A tryptophan sits in a loop at one side of the binding site, near a helix bearing two phenylalanines, a tyrosine and several charged side chains. This surface belongs to the target, the proteasome lid subunit RPN8/RPN11 from Chloroflexota, a protein with a JAMM metalloenzyme motif.

Target sequence: MDNSRKCIRGEPVLTLPQSYFDQMIAHSLGEDPNECCGIIAGKDDEATQLYRITNVDKSPYRYSMEPKEFFQAYREIEDKGWQIMVLYHSHTHTEARPSDTDIRLATGPDGGSTWPGTFYVVVSLADKGKPSVRAFTIEDEVVDEHELVVI

Starting binder, 63 residues: QSRRERFVRMARRLVRRFFPFMSDDQIERLVRYVVDQSPDFDDDDDDDDERREILEILYELFR

This is the structural model for those sequences.
């Protein structure tokens, strides 16, 4: 599984306002030593709202989004005509790269992507003074990294 | 494939999408719940109607 370096011409760039970029990091640091997770909604490639979601595992090594909170956020996103743009979580000790478990969960049961068109963003707190943030798409267990531009 | 079979497949797809951390047994129990809550619609539903109905059942369950 070494397709994380595959680059396809014309692949989208993830553009985030500084405020949402900062909120992801703040959320990650605030939940440390547990992993955090959340959603950024968007419309027409513009981020619209960030949703912090409770990690029910309460674990420094894995996360599970609280189902009621996730579903309530999804309902609001759909009602507003938005889409899930980013699904993010943090790693407390490892680099900003999806784990094998992350890849399997992002891949649909019949292949493809569980959330087509969504960026999976990982925040690494391996260096807590200098968090690292990287963006990926995952399809058929193939991980592609994308440029993240903060505006 | 029958319209009921399409509904079950859509329900399973949506449940797996929203609850990726559930076991297969939990998913099938939730799918069965969703199917059991659905009204009879075999004659006139399209995919968008079915999706909306599944989501409404889930919204009510997780209200």
């Amino acid at each position: 599984m070494d397709n994380s370096r595959k680059c396809i011409r014309g692949e989208p760039v993830l553009t985030l306002p500084q405020s949402y970029f900062d909120q992801m990091i703040a959320h990650s640091l605030g939940e440390d030593p547990n992993e955090c997770c959340g959603i950024i909604a968007g419309k027409d490639d513009e981020a619209t709202q960030l949703y912090r979601i409770t990690n029910v595992d309460k674990s420094p090594y894995r996360y599970s989004m609280e189902p009621k909170e996730f579903f309530q956020a999804y309902r609001e996103i759909e009602d507003k005509g938005w889409q899930i743009m980013v699904l993010y979580h943090s790693h407390t000790h490892t680099e900003a790269r999806p784990s094998d478990t992350d890849i399997r969960l992002a891949t649909g049961p019949d292949g493809g992507s569980t959330w087509p068109g969504t960026f999976y963003v990982v925040v690494s707190l391996a260096d807590k003074g200098k968090p690292s943030v990287r963006a990926f798409t995952i399809e058929d267990e193939v991980v592609d990294e994308h440029e993240l531009v903060v505006i | 494939q029958s319209r009921r079979e399409r509904f079950v497949r859509m329900a399973r797809r949506l449940v797996r999408r929203f609850f990726p951390f559930m076991s297969d047994d939990q998913i099938e129990r939730l799918v069965r719940y969703v199917v059991d809550q659905s009204p009879d619609f075999d004659d006139d539903d399209d995919d968008d109607d079915e999706r909306r109905e599944i989501l409404e059942i889930l919204y009510e369950l997780f209200r």

All structures and outcomes here were computed, and none was measured at the bench.

The binder met the site with helix 1, the loop after it, and helix 3. Each step edited the best design so far, called the parent. Edited residues are always the binder's, and the residues they contact are the target's.

The first step changed Phe18 to Leu and Tyr59 to Glu. Phe18, in helix 1, had lain against the target's Phe70, Phe71, Tyr74 and Trp115, and Tyr59, in helix 3, against Phe71 and Arg75. In this variant, predicted recognition of the target was better, and it became the parent. Leu18 kept all its partners but Phe70, while Glu59 still touched Phe71 and formed a salt bridge with Arg75. The binder's Phe21 also reached Met65. The new charge pair may have helped, though neither edit was tested alone.

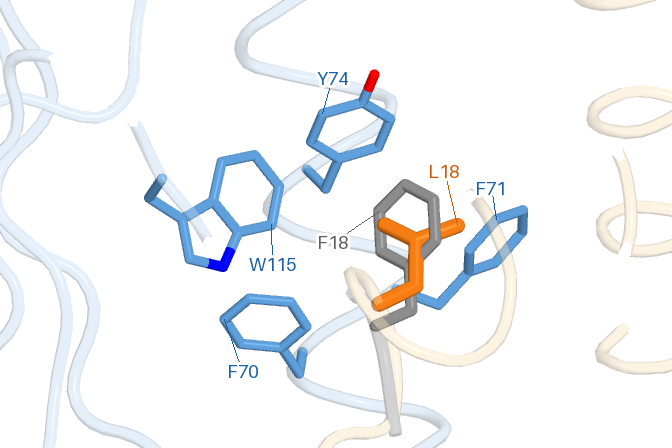
Phe18 to Leu beside Phe70, Phe71, Tyr74 and Trp115, with the old side chain gray, the new one orange and target residues blue. Dashes in these pictures mark polar contacts in a single prediction; the text goes by what most predictions agree on, which may be fewer bonds.

The second step changed Phe21 to Val and Glu59 to Ile. Phe21, in the loop, had covered the target's Tyr63, Ser64, Met65 and Leu105, and Glu59 had paired with Arg75. In silico, affinity fell sharply, and the parent stayed. No reliable binding pose emerged. Valine probably filled too little of the ring's space, and isoleucine could not form the salt bridge.

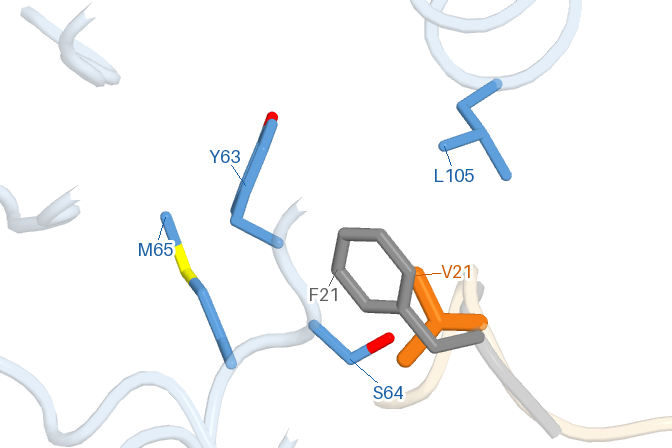
Phe21 to Val, laid onto the parent's pose, with Tyr63, Ser64, Met65 and Leu105.

Next, Phe21 went to Leu, and Glu56, a helix 3 residue with no steady partner, went to Thr. Where these edits were made, predicted affinity dropped steeply, and both were discarded. Again the binder could not be placed with confidence. Position 21 may need a flat ring, although threonine could also have weakened helix 3.

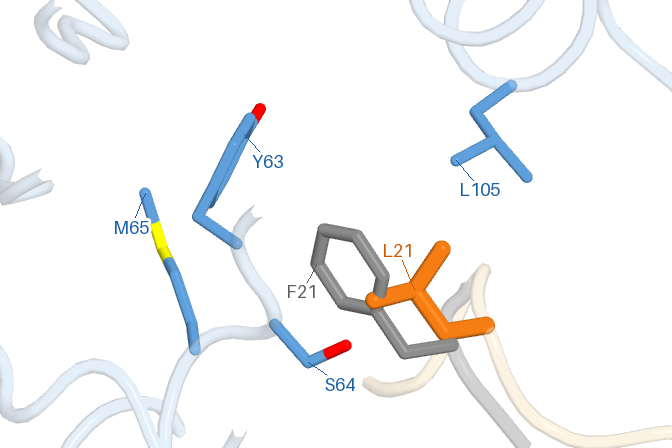
Phe21 to Leu beside Tyr63, Ser64, Met65 and Leu105.

The fourth step changed Arg51 to Phe and Leu55 to Pro, both in helix 3. Arg51 had made a hydrogen bond to the target's Tyr74 and a salt bridge with Glu78, while Leu55 rested on Tyr74 and Arg75. The modelled grip was looser than before, so the parent stood. Phe51 found no lasting partner, and Pro55 kept only Arg75. Lost polar bonds and a proline straining the helix were both plausible causes.

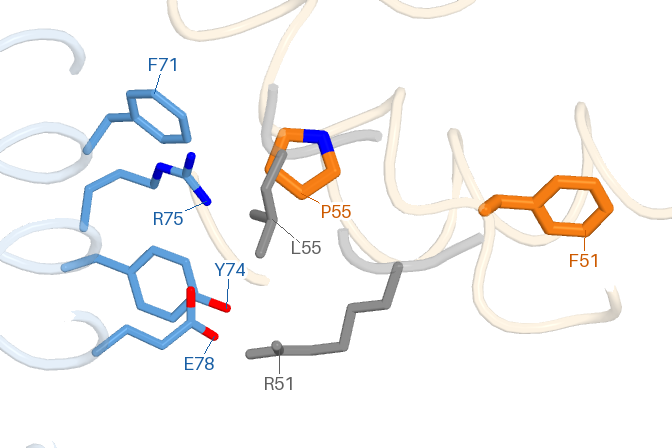
Leu55 to Pro and Arg51 to Phe, with Phe71, Tyr74, Arg75 and Glu78.

The fifth step changed Leu55 to Gln and Glu59 to Asp, two neighbours of the target's Arg75. Predicted recognition was poorer, and neither edit was kept. Gln55 hydrogen-bonded to Tyr74 and Glu78, and Asp59 retained the salt bridge, but the binder's Arg51 lost its bond to Tyr74. Glutamine may have displaced an existing bond while giving up leucine's nonpolar contact.

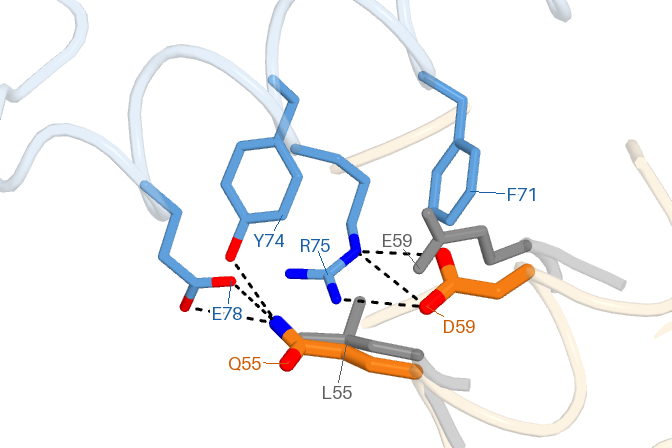
Leu55 to Gln and Glu59 to Asp, with Phe71, Tyr74, Arg75 and Glu78.

In helix 1, the sixth step changed Arg16 to Tyr and Leu18 to Gly. Arg16 had leaned on the target's Pro109, and Leu18 on Phe71, Tyr74 and Trp115. In silico, the pair lowered affinity greatly and was set aside. The variant had no dependable pose. Glycine was the likelier cause, since it leaves nothing to fill the aromatic cluster and tends to loosen helices.

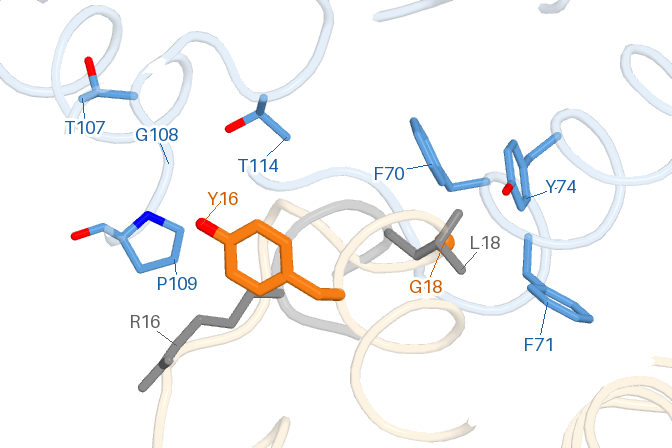
Leu18 to Gly and Arg16 to Tyr, with target residues including Phe71, Tyr74 and Pro109.

The seventh step changed Glu56 to Leu and Arg63 to Pro. Glu56 had no regular contact, and the binder's terminal Arg63 only grazed the target's Lys68. With these edits, computed affinity slipped, and the parent remained. Leu56 stayed clear of the target, while the backbone of Pro63 made a hydrogen bond to Gln72. These contacts did not explain the decline.

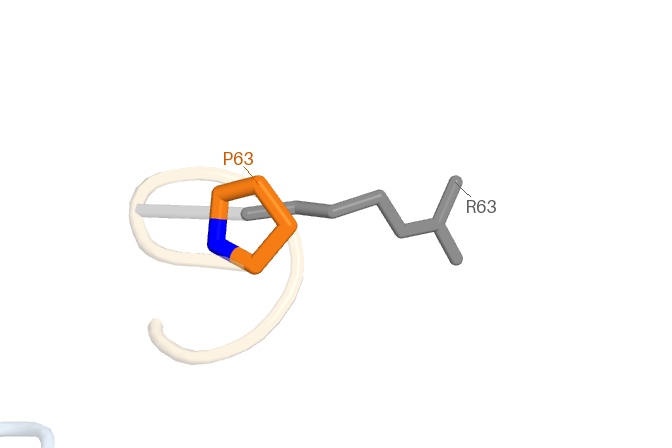
Arg63 to Pro, with no target residue near enough to draw.

The eighth step combined Leu55 to Gln with Leu58 to Ala. These helix 3 leucines had touched the target's Tyr74 and Arg75, and Phe71, respectively. The predicted grip was far looser than before, and the variant was dropped. No convincing pose remained. Gln55 had cost less alongside Asp59, which suggested that trimming the side chain over Phe71 did additional harm.

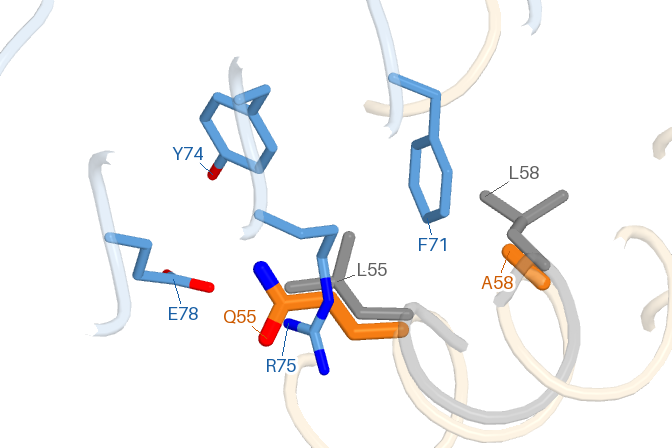
Leu55 to Gln and Leu58 to Ala, laid onto the parent's pose, with Phe71, Tyr74, Arg75 and Glu78.

The ninth step changed Phe19 to Met and Glu59 to Asp. Phe19, in the loop, had spanned the target's Pro67 and Phe71, and Glu59 had met Phe71 and Arg75. Modelled recognition was poorer, leaving the parent in place. Met19 touched only Phe71, whereas Asp59 kept both partners. Losing the ring against Pro67 probably mattered, though the shorter acid may have contributed.

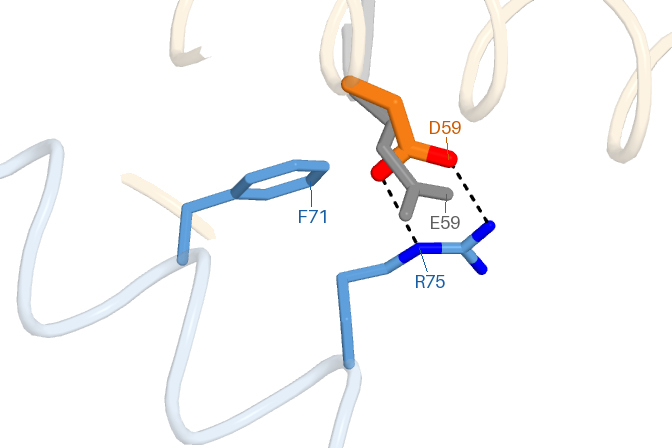
Glu59 to Asp beside Phe71 and Arg75.

The tenth step changed Arg16 to Ile and Phe21 to His. Arg16 had contacted the target's Pro109, and Phe21 the patch of Tyr63, Ser64, Met65 and Leu105. In silico, the pair raised affinity, and both were carried forward. Ile16 stayed on Pro109. His21 gave up Met65 and Leu105 but lay against Tyr63 and Ser64, hydrogen-bonding to the Tyr63 backbone. A flat ring with a polar nitrogen seemed to suit this loop, although Ile16 may have shared the credit.

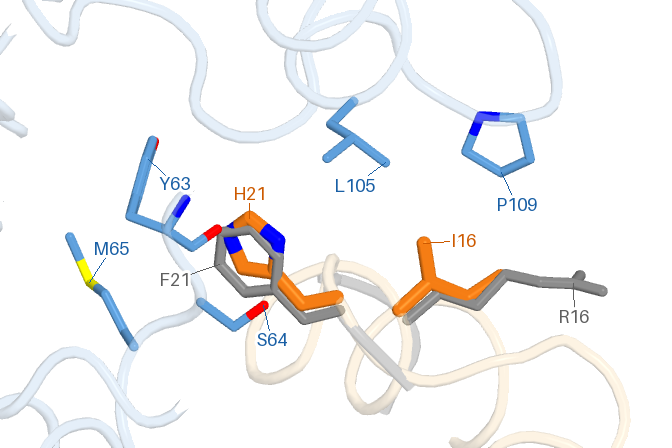
Phe21 to His and Arg16 to Ile, with Tyr63, Ser64, Met65, Leu105 and Pro109.

The eleventh step changed Leu18 to Phe and Leu55 to Met. In the new parent, Leu18 touched the target's Phe71, Tyr74 and Trp115, and Leu55 only Arg75. Where these edits were made, expected affinity plunged, and they were rejected. Yet Phe18 added Phe70, and Met55 added Phe71 and Tyr74. The binder's His21 traded its packing on Tyr63 for a hydrogen bond to Ser64. The added contacts did not explain the result, unless two longer side chains crowded the same aromatic cluster.

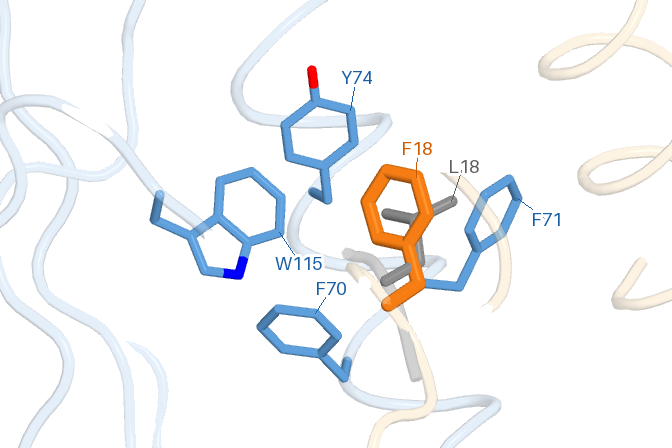
Leu18 to Phe among Phe70, Phe71, Tyr74 and Trp115.

The twelfth step changed Phe19 to Trp and Leu55 to Met, replacing side chains that had met the target's Pro67 and Phe71, and Arg75, respectively. The computed grip was much looser than before, and the parent was retained. Trp19 kept its partners and hydrogen-bonded to the Met65 backbone, but the pose shifted, with Met55 now against Phe70, Phe71, Tyr74 and Trp115. Helix 1 gained contacts at Pro109 and exchanged one salt bridge to Asp110 for another, while the binder's Arg17 lost Thr114. The larger side chains apparently did not fit the earlier arrangement.

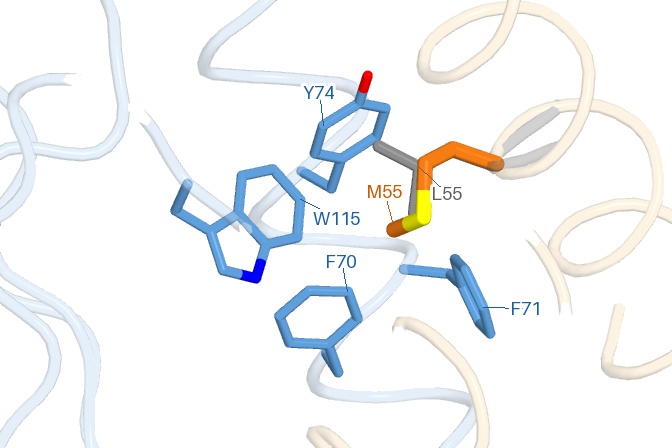
Leu55 to Met with Phe70, Phe71, Tyr74 and Trp115, the old binder laid onto the new pose.

The thirteenth step changed Leu58 to Phe and Glu59 to Ile. Both had touched the target's Phe71, and Glu59 also paired with Arg75. Predicted recognition was far poorer, and neither edit survived. No trustworthy pose was found. As in the second step, isoleucine removed the charge facing Arg75, and a ring at position 58 may also have been too bulky.

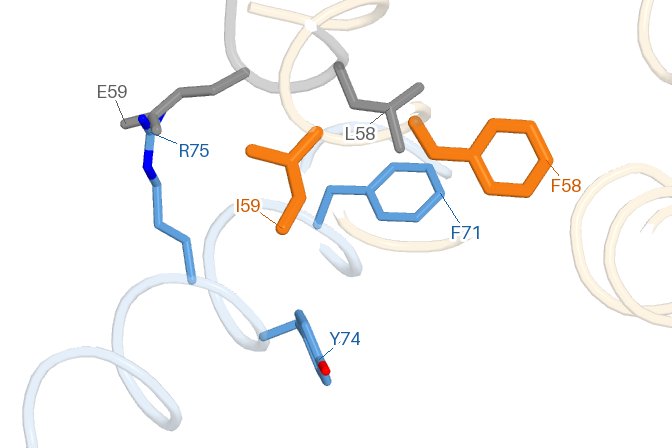
Glu59 to Ile and Leu58 to Phe, with Phe71, Tyr74 and Arg75.

Next, Leu18 went to Tyr and Leu55 to Tyr. The first had sat among the target's Phe71, Tyr74 and Trp115, the second against Arg75. In silico, affinity declined severely, so the parent stayed. The binder settled into no clear position. Two large rings with hydroxyl groups were probably hard to accommodate where leucines had fitted.

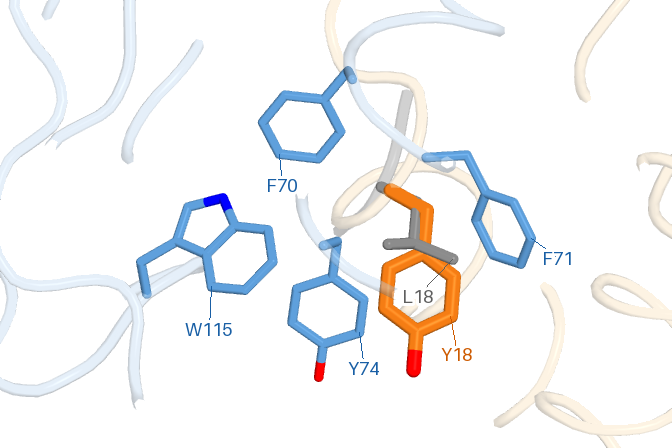
Leu18 to Tyr beside Phe70, Phe71, Tyr74 and Trp115.

The fifteenth step changed His21 to Ser and Leu58 to Lys. His21 had held the target's Tyr63 and Ser64, and Leu58 had covered Phe71. With these edits, modelled affinity fell a long way, and both were discarded. The pose became uncertain. Serine lacked the ring and lysine put a charge beside a nonpolar surface, and either might have sufficed.

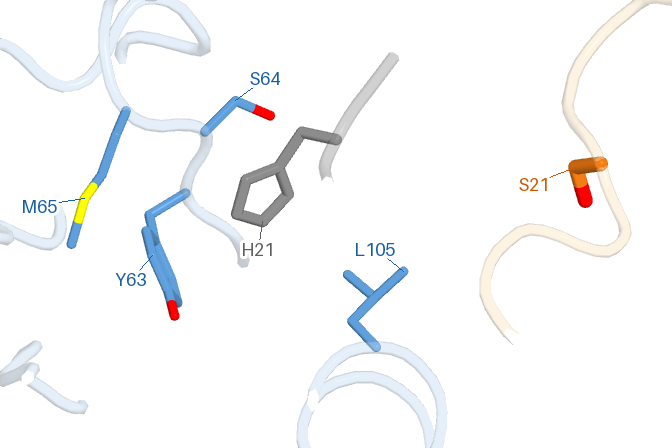
His21 to Ser, laid onto the parent's pose, with Tyr63, Ser64, Met65 and Leu105.

The sixteenth step changed Leu18 to Glu and Leu55 to Tyr, again replacing the leucines at the target's aromatic cluster and Arg75. The predicted grip was far looser than before, and the parent held. No credible pose resulted. Burying a carboxylate among aromatic rings is costly, although Tyr55, shared with the fourteenth step, could also have been responsible.

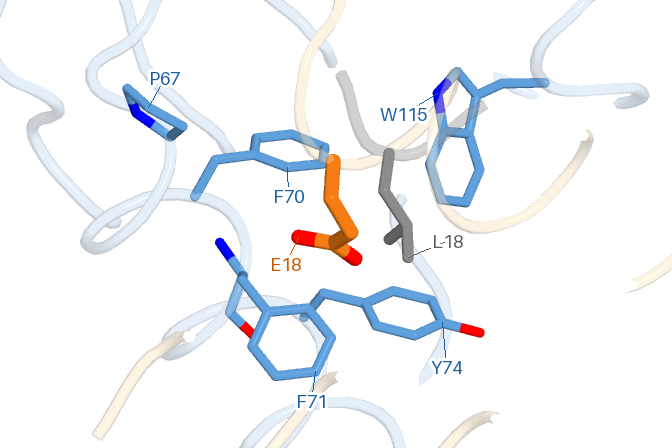
Leu18 to Glu, laid onto the parent's pose, with Pro67, Phe70, Phe71, Tyr74 and Trp115.

The seventeenth step changed Pro20 to Ser and Arg52 to Glu. Pro20, in the loop, had just brushed the target's Leu105, and Arg52, in helix 3, had no steady partner. Computed recognition was better, and this variant became the parent. Ser20 still only skimmed Leu105, while Glu52 formed a salt bridge with Arg75. That attraction may have outweighed both its closeness to the like-charged Glu78 and the loss of a backbone hydrogen bond from the binder's Arg17 to Trp115. Serine's share was unknown.

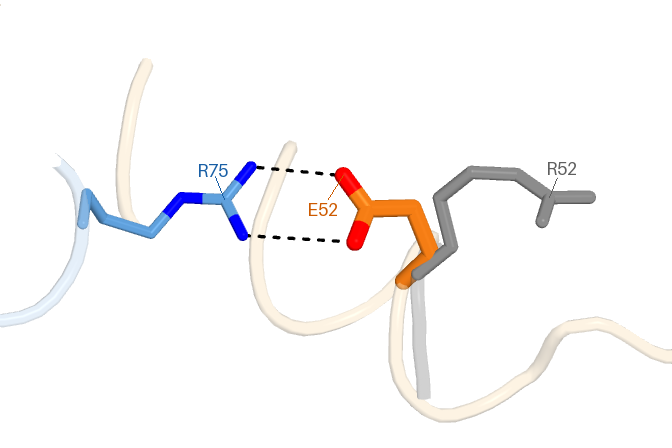
Arg52 to Glu beside Arg75.

The eighteenth step changed Arg17 to Lys and Asp46 to Ser. Arg17, in helix 1, had lain along the target's Thr114 and Trp115 and hydrogen-bonded to the Thr114 backbone. Asp46, in a loop, made no lasting contact. In silico, affinity was essentially unaltered, and the parent was kept. Lys17 preserved the packing without the hydrogen bond, and the binder's Leu18 lost a contact with Phe70. The bond therefore seemed dispensable.

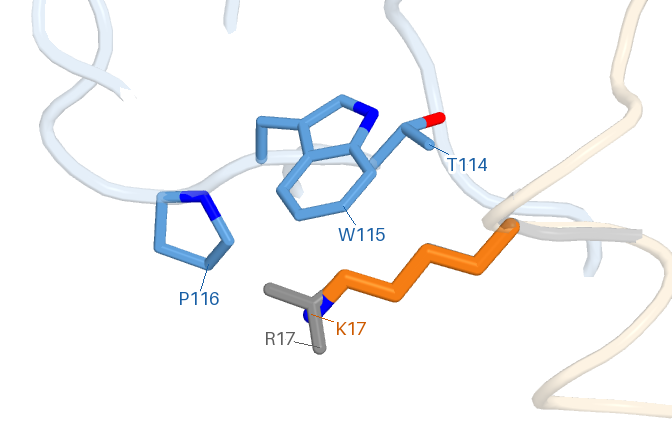
Arg17 to Lys beside Thr114, Trp115 and Pro116.

The nineteenth step changed Glu50 to Ile and Leu61 to Tyr, at helix 3 positions with no consistent target contact. Where these edits were made, predicted affinity climbed, and both were adopted. Neither new side chain engaged the target, but the binder's Phe62 gained contact with Pro67. Any benefit was probably indirect, perhaps through the seating of helix 3.

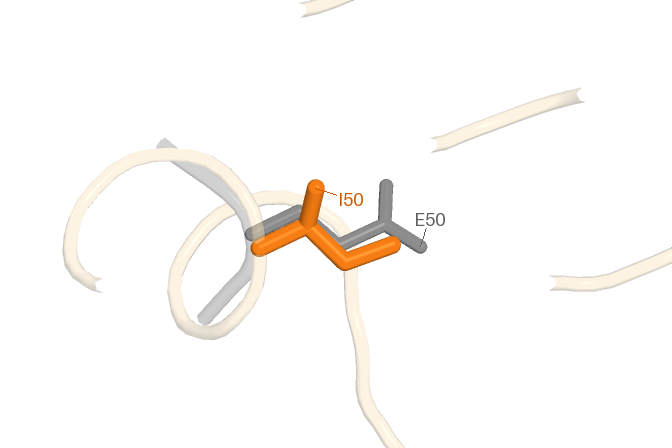
Glu50 to Ile, with no target residue close enough to show.

That variant was the best overall, with a confidently modelled interface and predicted binding far better than the starting design's. It carried Ile16, Leu18, Ser20, His21, Ile50, Glu52, Glu59 and Tyr61.

Final binder: QSRRERFVRMARRLVIRLFSHMSDDQIERLVRYVVDQSPDFDDDDDDDDIREEILEILEEYFR

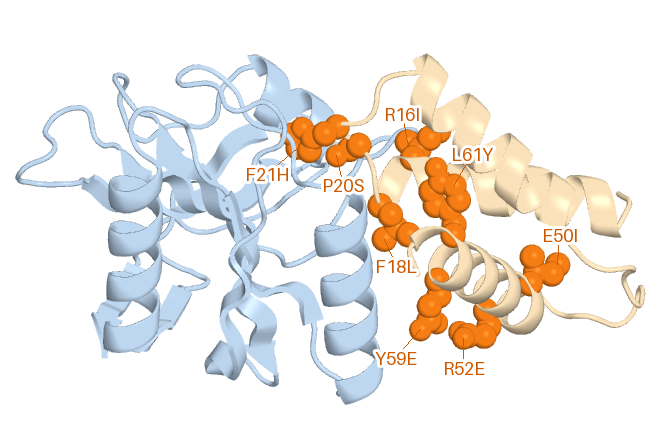
The final complex, with the target pale blue, the binder pale orange and side chains that differ from the start as orange spheres.

For this target, the predictions favored a close-fitting nonpolar core around its Phe71, supplied by the binder's Leu18, Phe19, Leu55, Leu58 and Phe62, with Leu18 also reaching Phe70, Tyr74 and Trp115. Around that core, they favored a ring at position 21, with histidine able to bond to the backbone of the target's Tyr63, and glutamates at 52 and 59 facing its Arg75. The best design also kept Arg51 toward the target's Tyr74 and Glu78, Arg13 toward Asp110, and a long basic side chain at 17 along Thr114 and Trp115.

Because edits came in pairs, individual preferences remained inferences. The predictions disfavored variants that shrank, enlarged or charged the core side chains, removed the ring at 21, put proline in helix 3, or replaced the acid at 59 with isoleucine. Extra contacts alone did not ensure better predicted binding.